# Nanobody design against a DUF4258 domain-containing protein

The target was a DUF4258 domain-containing protein from Gammaproteobacteria, possibly a single domain of the full protein. The site was a largely helical surface, with hydrophobic side chains beside exposed backbone and the target's N-terminal segment along one edge.

Target sequence: MSATEPAGFSERFQKRVWITSHAALRMLQRSVSQVELLNLIETGELRHKDASHCWIYRSLAGREDNLVCTAVHLDSALIVKTVMINWQLQEVPT

Starting nanobody: QVQLVESGGGLVQAGGSLRLSCAASGSISSIIGEGWYRQAPGKQRELVAAILSNGKLYYADSVKGRFTLSRDNAKNTVYLQMNSLKPEDTAVYYCNVLASRTYWGQGTQVTVSS

All structures and effects on binding were computed, and none was measured. Residues are numbered sequentially along each chain, without an antibody numbering scheme. Each round mutated the best design so far, called the parent, and was compared with it.

## CDR3 and the CDR2 face

Round 1 made R101N in CDR3, where the arginine only brushed target S33. Predicted affinity was essentially unchanged, and the parent was kept. The asparagine made the same glancing contact, suggesting that neither side chain contributed much there.

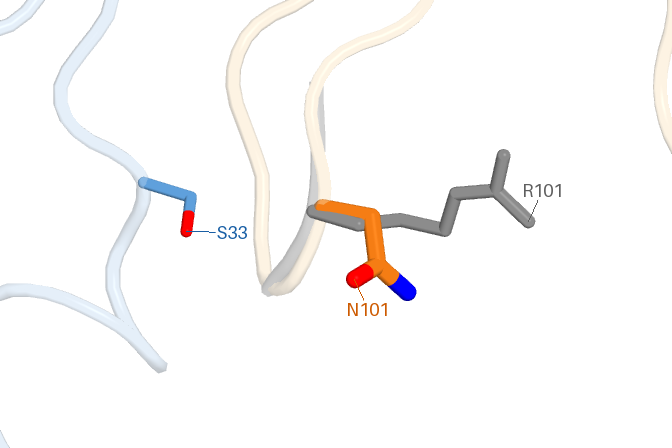
R101N beside target S33, with the old side chain in gray, the new one in orange and target residues in blue. Throughout, dashed lines are the polar contacts of just the one model drawn; the description keeps to bonds found in a majority of the models.

Round 2 combined A50L and L52V in CDR2. Binder A50 lay at the fringe of target L28, while binder L52 rested on target S21 and A24. The modelled interaction became much weaker, and both mutations were dropped. No reliable pose emerged, so the new contacts were unknown. The larger residue at 50 may have crowded the helix, or the shorter one at 52 may have lost its support.

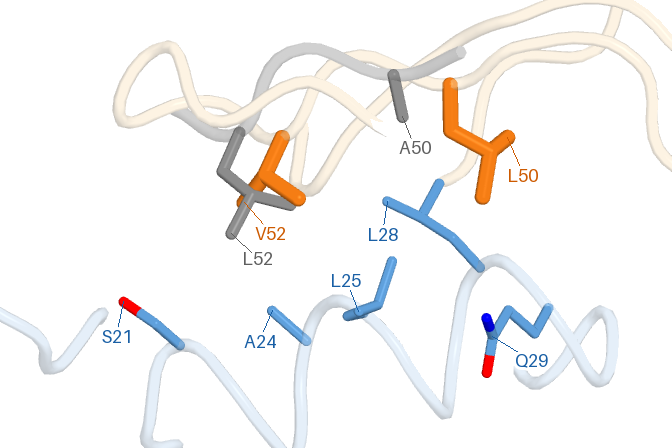
A50L and L52V with target S21, A24, L25, L28 and Q29.

Round 3 paired S100A with T102Q in CDR3. The backbone of binder S100 hydrogen-bonded to target S33 and to the backbone of target V35, and binder T102 grazed target S31 and S33. Predicted affinity increased, making this the new parent. A100 preserved the backbone bonds, which needed no serine hydroxyl, and Q102 settled against target S31. Glutamine's longer reach plausibly helped, although this round did not separate the mutations.

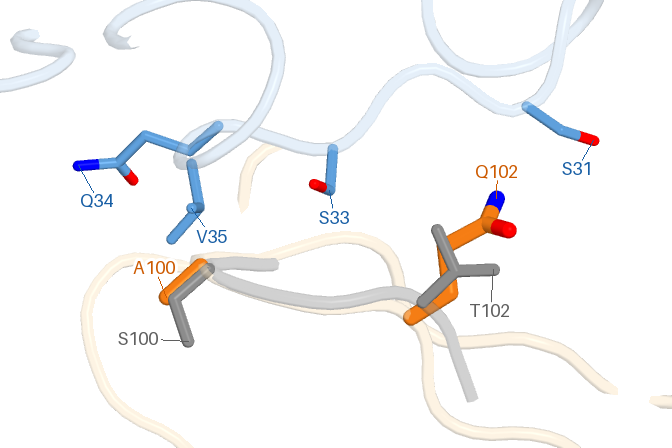
S100A and T102Q with target S31, S33, Q34 and V35.

## The hydrophobic patch and the adjoining backbone

Round 4 introduced I32V in CDR1 and R101Y in CDR3. Binder I32 sat against target I19, A24 and Q34, and binder R101 had its faint contact with target S33. The modelled interaction stayed about as strong, so the parent remained. Valine reached the same residues as isoleucine, Y101 lay against target V35, and binder L98 picked up target V32. The added contacts brought no evident net benefit.

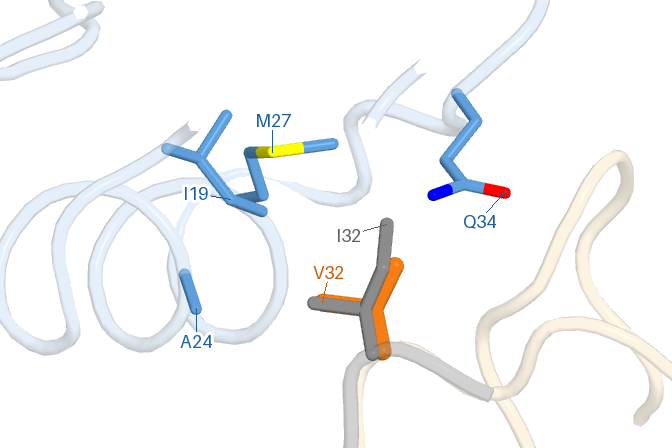
I32V with target I19, A24, M27 and Q34.

Round 5 tested L98N alone, replacing a CDR3 leucine that contacted target M27, L28 and S33. The modelled interaction got stronger, and the mutation was carried forward. N98 stayed against target L28 and formed a hydrogen bond to the backbone of target V32, while binder Q102 gained one to the backbone of target S31. An amide can satisfy backbone polar groups that leucine can only cover, which probably outweighed the lost hydrophobic contact.

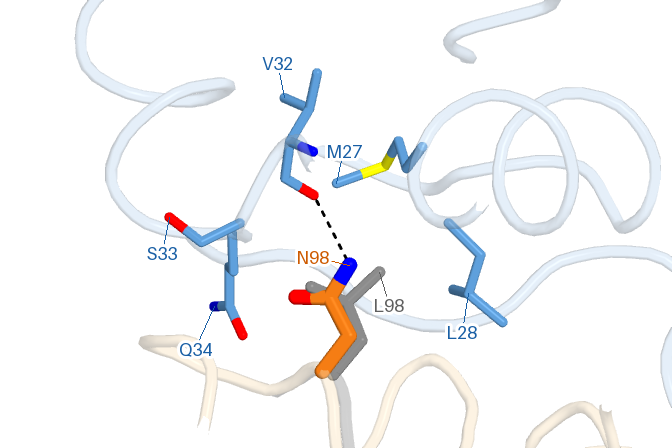
L98N with target M27, L28, V32, S33 and Q34.

Round 6 made S30Y in CDR1 and R101Y in CDR3. The serine had scarcely reached target Q34, and the arginine still skimmed target S33. Predicted affinity rose, and both tyrosines entered the parent. Y30 packed against target A7 and Q34, and Y101 against target V35. The rings probably filled space at the interface edges. The neutral result of round 4, which included R101Y, hinted at a role for Y30, but neither mutation was tested alone.

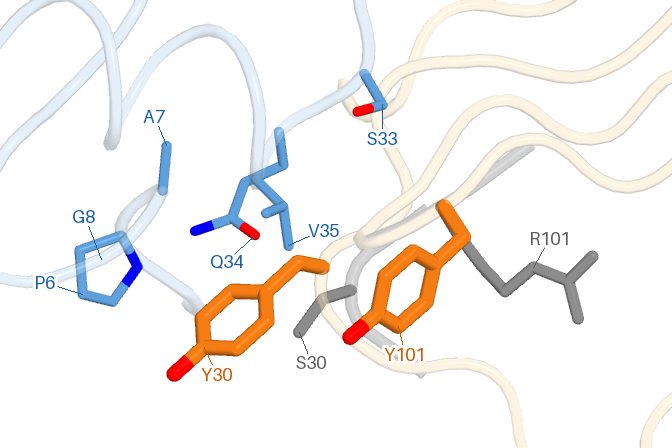
S30Y and R101Y with target P6, A7, G8, S33, Q34 and V35.

Round 7 combined I32F and N98S. Binder I32 now lay among target I19, A24, M27, L28 and Q34, while binder N98 touched target L28 and bonded to the target V32 backbone. Predicted affinity decreased, and the pair was discarded. F32 met the same residues, but S98 lost the hydrogen bond and hardly reached target L28. Binder Q102 lost its bond to target S31, and contacts shifted around binder Y30, L52 and S53. Serine may have been too short, or phenylalanine bulky enough to displace its neighbours.

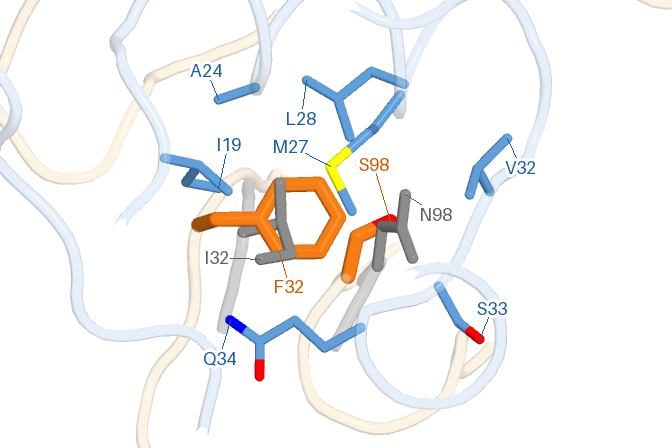
I32F and N98S with target I19, A24, M27, L28, V32, S33 and Q34.

Round 8 brought together K56D in CDR2 and Q102N in CDR3. The lysine was in marginal contact with target S21, and the glutamine lay against target S31 and bonded to its backbone. There was little change in predicted affinity, and the parent stood. D56 gained a hydrogen bond to target S21, whereas the shorter N102 only grazed target S31, V32 and S33. The gain and loss may have cancelled, or both may have been minor.

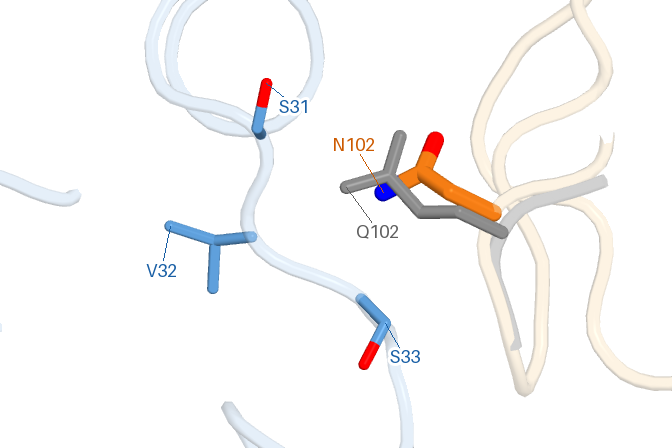
Q102N with target S31, V32 and S33.

Round 9 changed adjacent CDR1 residues with I32L and G33N. The isoleucine occupied the hydrophobic patch around target I19, A24 and M27, and the glycine just reached target L28. Predicted affinity fell sharply, and neither mutation was kept. The nanobody could not be placed with confidence, leaving no contacts to interpret. There may have been no room for a side chain at 33, though leucine's different branching could also have disturbed the fit.

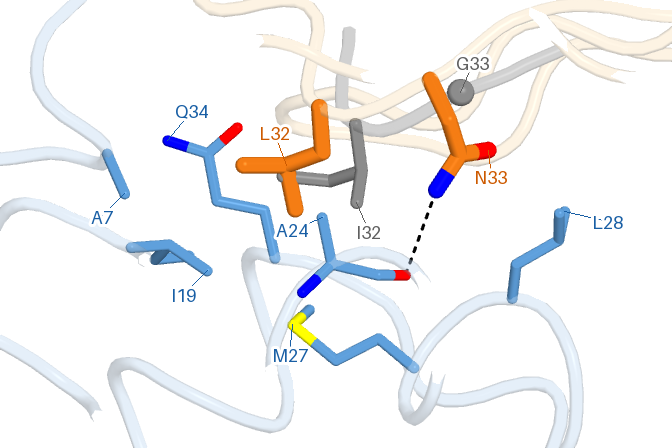
I32L and G33N with target A7, I19, A24, M27, L28 and Q34.

Round 10 made the reversion N98L, replacing the asparagine that touched target L28 and bonded to the target V32 backbone. The modelled interaction was far weaker, so N98 stayed. Leucine again contacted target M27, L28 and S33, but the bond to V32 disappeared. Binder Q102 traded its bond to the target S31 backbone for another to that residue, binder Y30 lost its packing against target Q34, and binder I32 lost target L28. Together with round 5, this suggested that N98 helped to seat both CDR3 and CDR1.

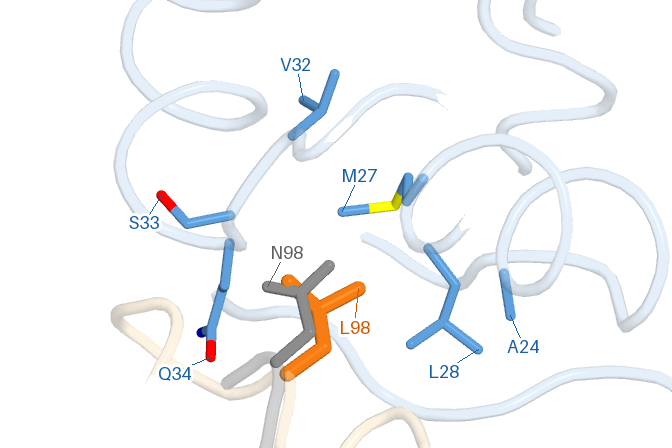
N98L with target A24, M27, L28, V32, S33 and Q34.

## The helix face and the edges of the site

Round 11 placed aromatics in CDR2 with L52F and N54Y. Binder L52 rested on target S21, A24 and L25, while binder N54 touched target S2 and hydrogen-bonded to target S21. The modelled interaction weakened, and the parent was retained. F52 contacted target A24, L25 and L28, and Y54 lay against target T4, E5 and S21 without the hydrogen bond. The smaller residues probably fitted better around target S21, although either mutation could have caused the loss.

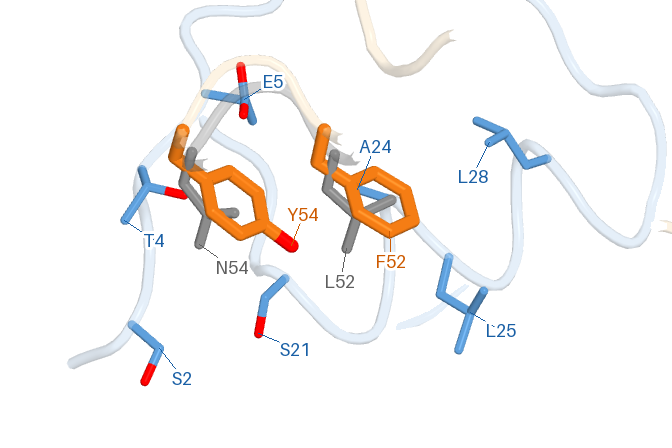
L52F and N54Y with target S2, T4, E5, S21, A24, L25 and L28.

Round 12 paired Y30H with I32V. The tyrosine had covered target A7 and Q34, and the isoleucine had spanned target I19, A24, M27, L28 and Q34. A decrease in predicted affinity followed, and the mutations were set aside. H30 kept only a faint contact with target Q34, and binder V32 no longer reached target I19 or Q34. Shrinking both side chains, and making the ring more polar, likely left CDR1 loosely packed.

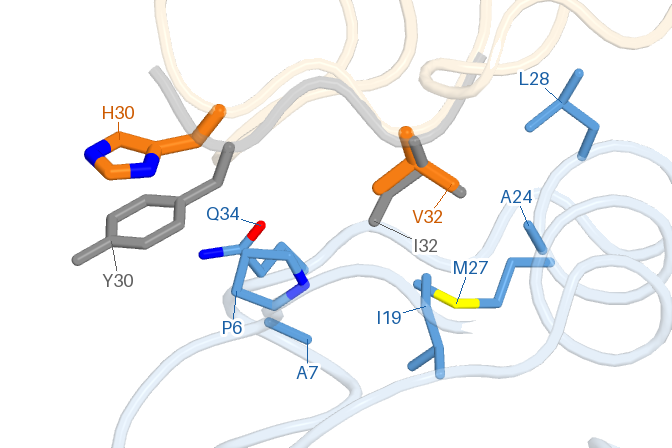
Y30H and I32V with target P6, A7, I19, A24, M27, L28 and Q34.

Round 13 made the reversion A100S, at a residue whose backbone bonded to target S33 and V35. Predicted affinity held level, and A100 stayed in the parent. Serine made the same bonds, and binder Y30 added a contact with target G8. Position 100 therefore appeared to work through its backbone, which pointed to T102Q as the likelier source of the gain in round 3.

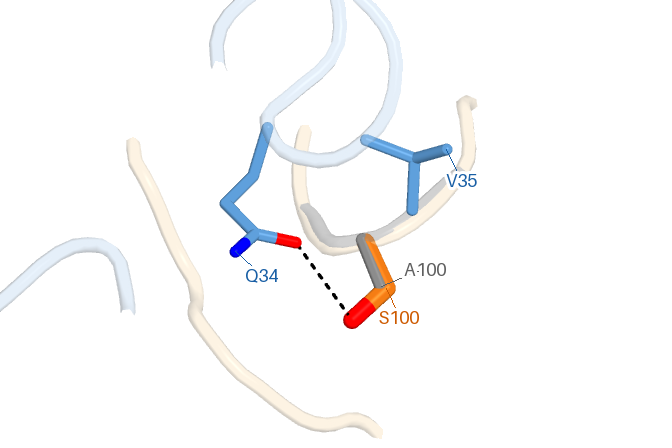
A100S with target Q34 and V35.

Round 14 tested Y58L in CDR2, where the tyrosine leaned on target L25. The modelled interaction got weaker, and Y58 was kept. Leucine touched the same residue, so the contacts alone did not explain the result. A broad, flat ring may have covered target L25 better than a branched side chain.

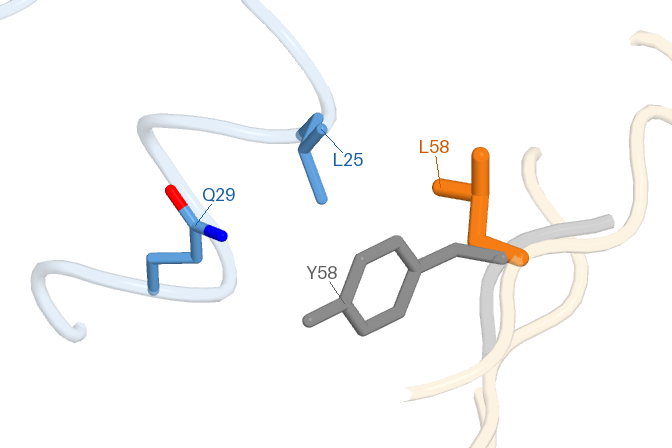
Y58L with target L25 and Q29.

Round 15 combined Y30F and I32V, changing the ring against target A7 and Q34 and the isoleucine on the hydrophobic patch. Predicted affinity was about the same, and the parent was unchanged. Both new residues kept their predecessors' contacts, although binder N54 lost its hydrogen bond to target S21. The tyrosine hydroxyl thus seemed dispensable. This variant differed from that of round 12 only at position 30, which implicated histidine in the earlier loss.

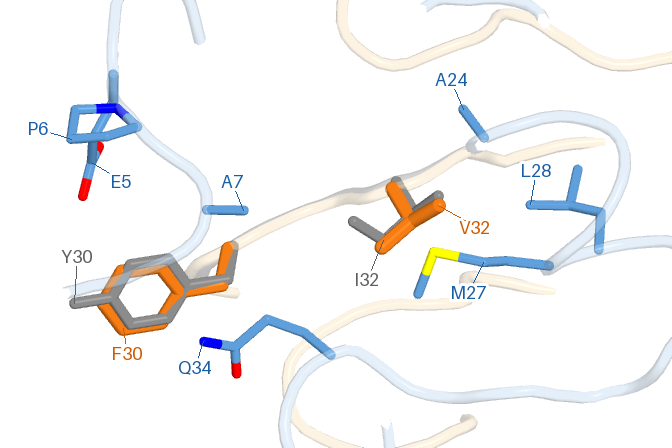
Y30F and I32V with target E5, P6, A7, A24, M27, L28 and Q34.

Round 16 made S29I in CDR1 and K56E in CDR2. The serine had no consistent contact with the target, and the lysine only brushed target S21. The modelled interaction hardly changed, and neither mutation was adopted. I29 also made no lasting contact, while E56 hydrogen-bonded to target S21. As with aspartate in round 8, that bond came with no net gain, perhaps because water competes well for polar groups at an interface edge.

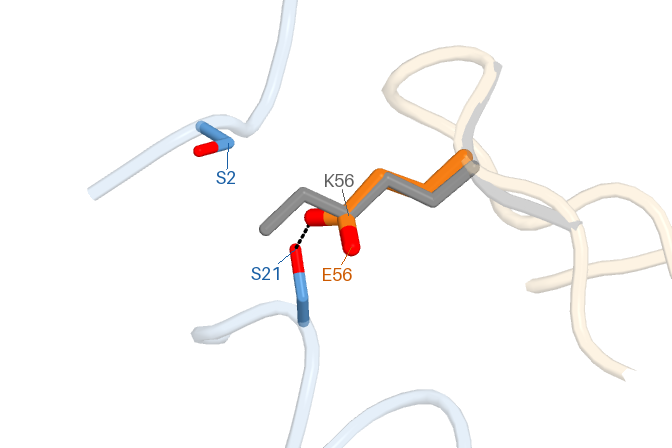
K56E with target S2 and S21.

## The interface as a whole

The best design was the one from round 6, carrying S30Y, L98N, S100A, R101Y and T102Q. Its predicted affinity was much higher than that of the starting nanobody, and its interface was modelled with moderate confidence.

Final nanobody: QVQLVESGGGLVQAGGSLRLSCAASGSISYIIGEGWYRQAPGKQRELVAAILSNGKLYYADSVKGRFTLSRDNAKNTVYLQMNSLKPEDTAVYYCNVNAAYQYWGQGTQVTVSS

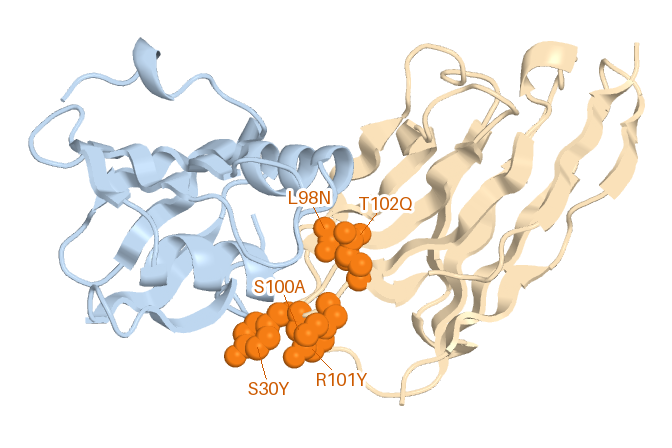
The whole final complex, with the target in pale blue, the binder in pale orange and side chains that differ from the start as orange spheres.

The predictions favored a CDR3 that hydrogen-bonded along the target backbone from S31 to V35. The clearest preference was for asparagine at binder position 98, bonded to target V32. Binder A99 and A100 paired through their backbones with target Q34 and V35, and serine served equally at 100. Binder Y101 covered target V35 and binder Q102 reached target S31, though neither was shown to be essential.

In CDR1, the predictions favored tyrosine or phenylalanine at 30, against target A7 and Q34, and a β-branched isoleucine or valine at 32 on the hydrophobic patch. In CDR2, they favored tyrosine at 58 over target L25, and keeping L52 and N54 beside target S21. Binder Y37, in the framework, bonded to the backbone of target L28 and was never varied. Binder positions 29 and 56 appeared tolerant.

The substitutions to avoid, on these predictions, were leucine at binder positions 98 or 58 and histidine at 30. The pairs I32F with N98S and L52F with N54Y also lowered predicted affinity. Both pairs that enlarged a small binder residue facing target L28, G33 or A50, lowered it greatly, so keeping those positions small looked the safer choice.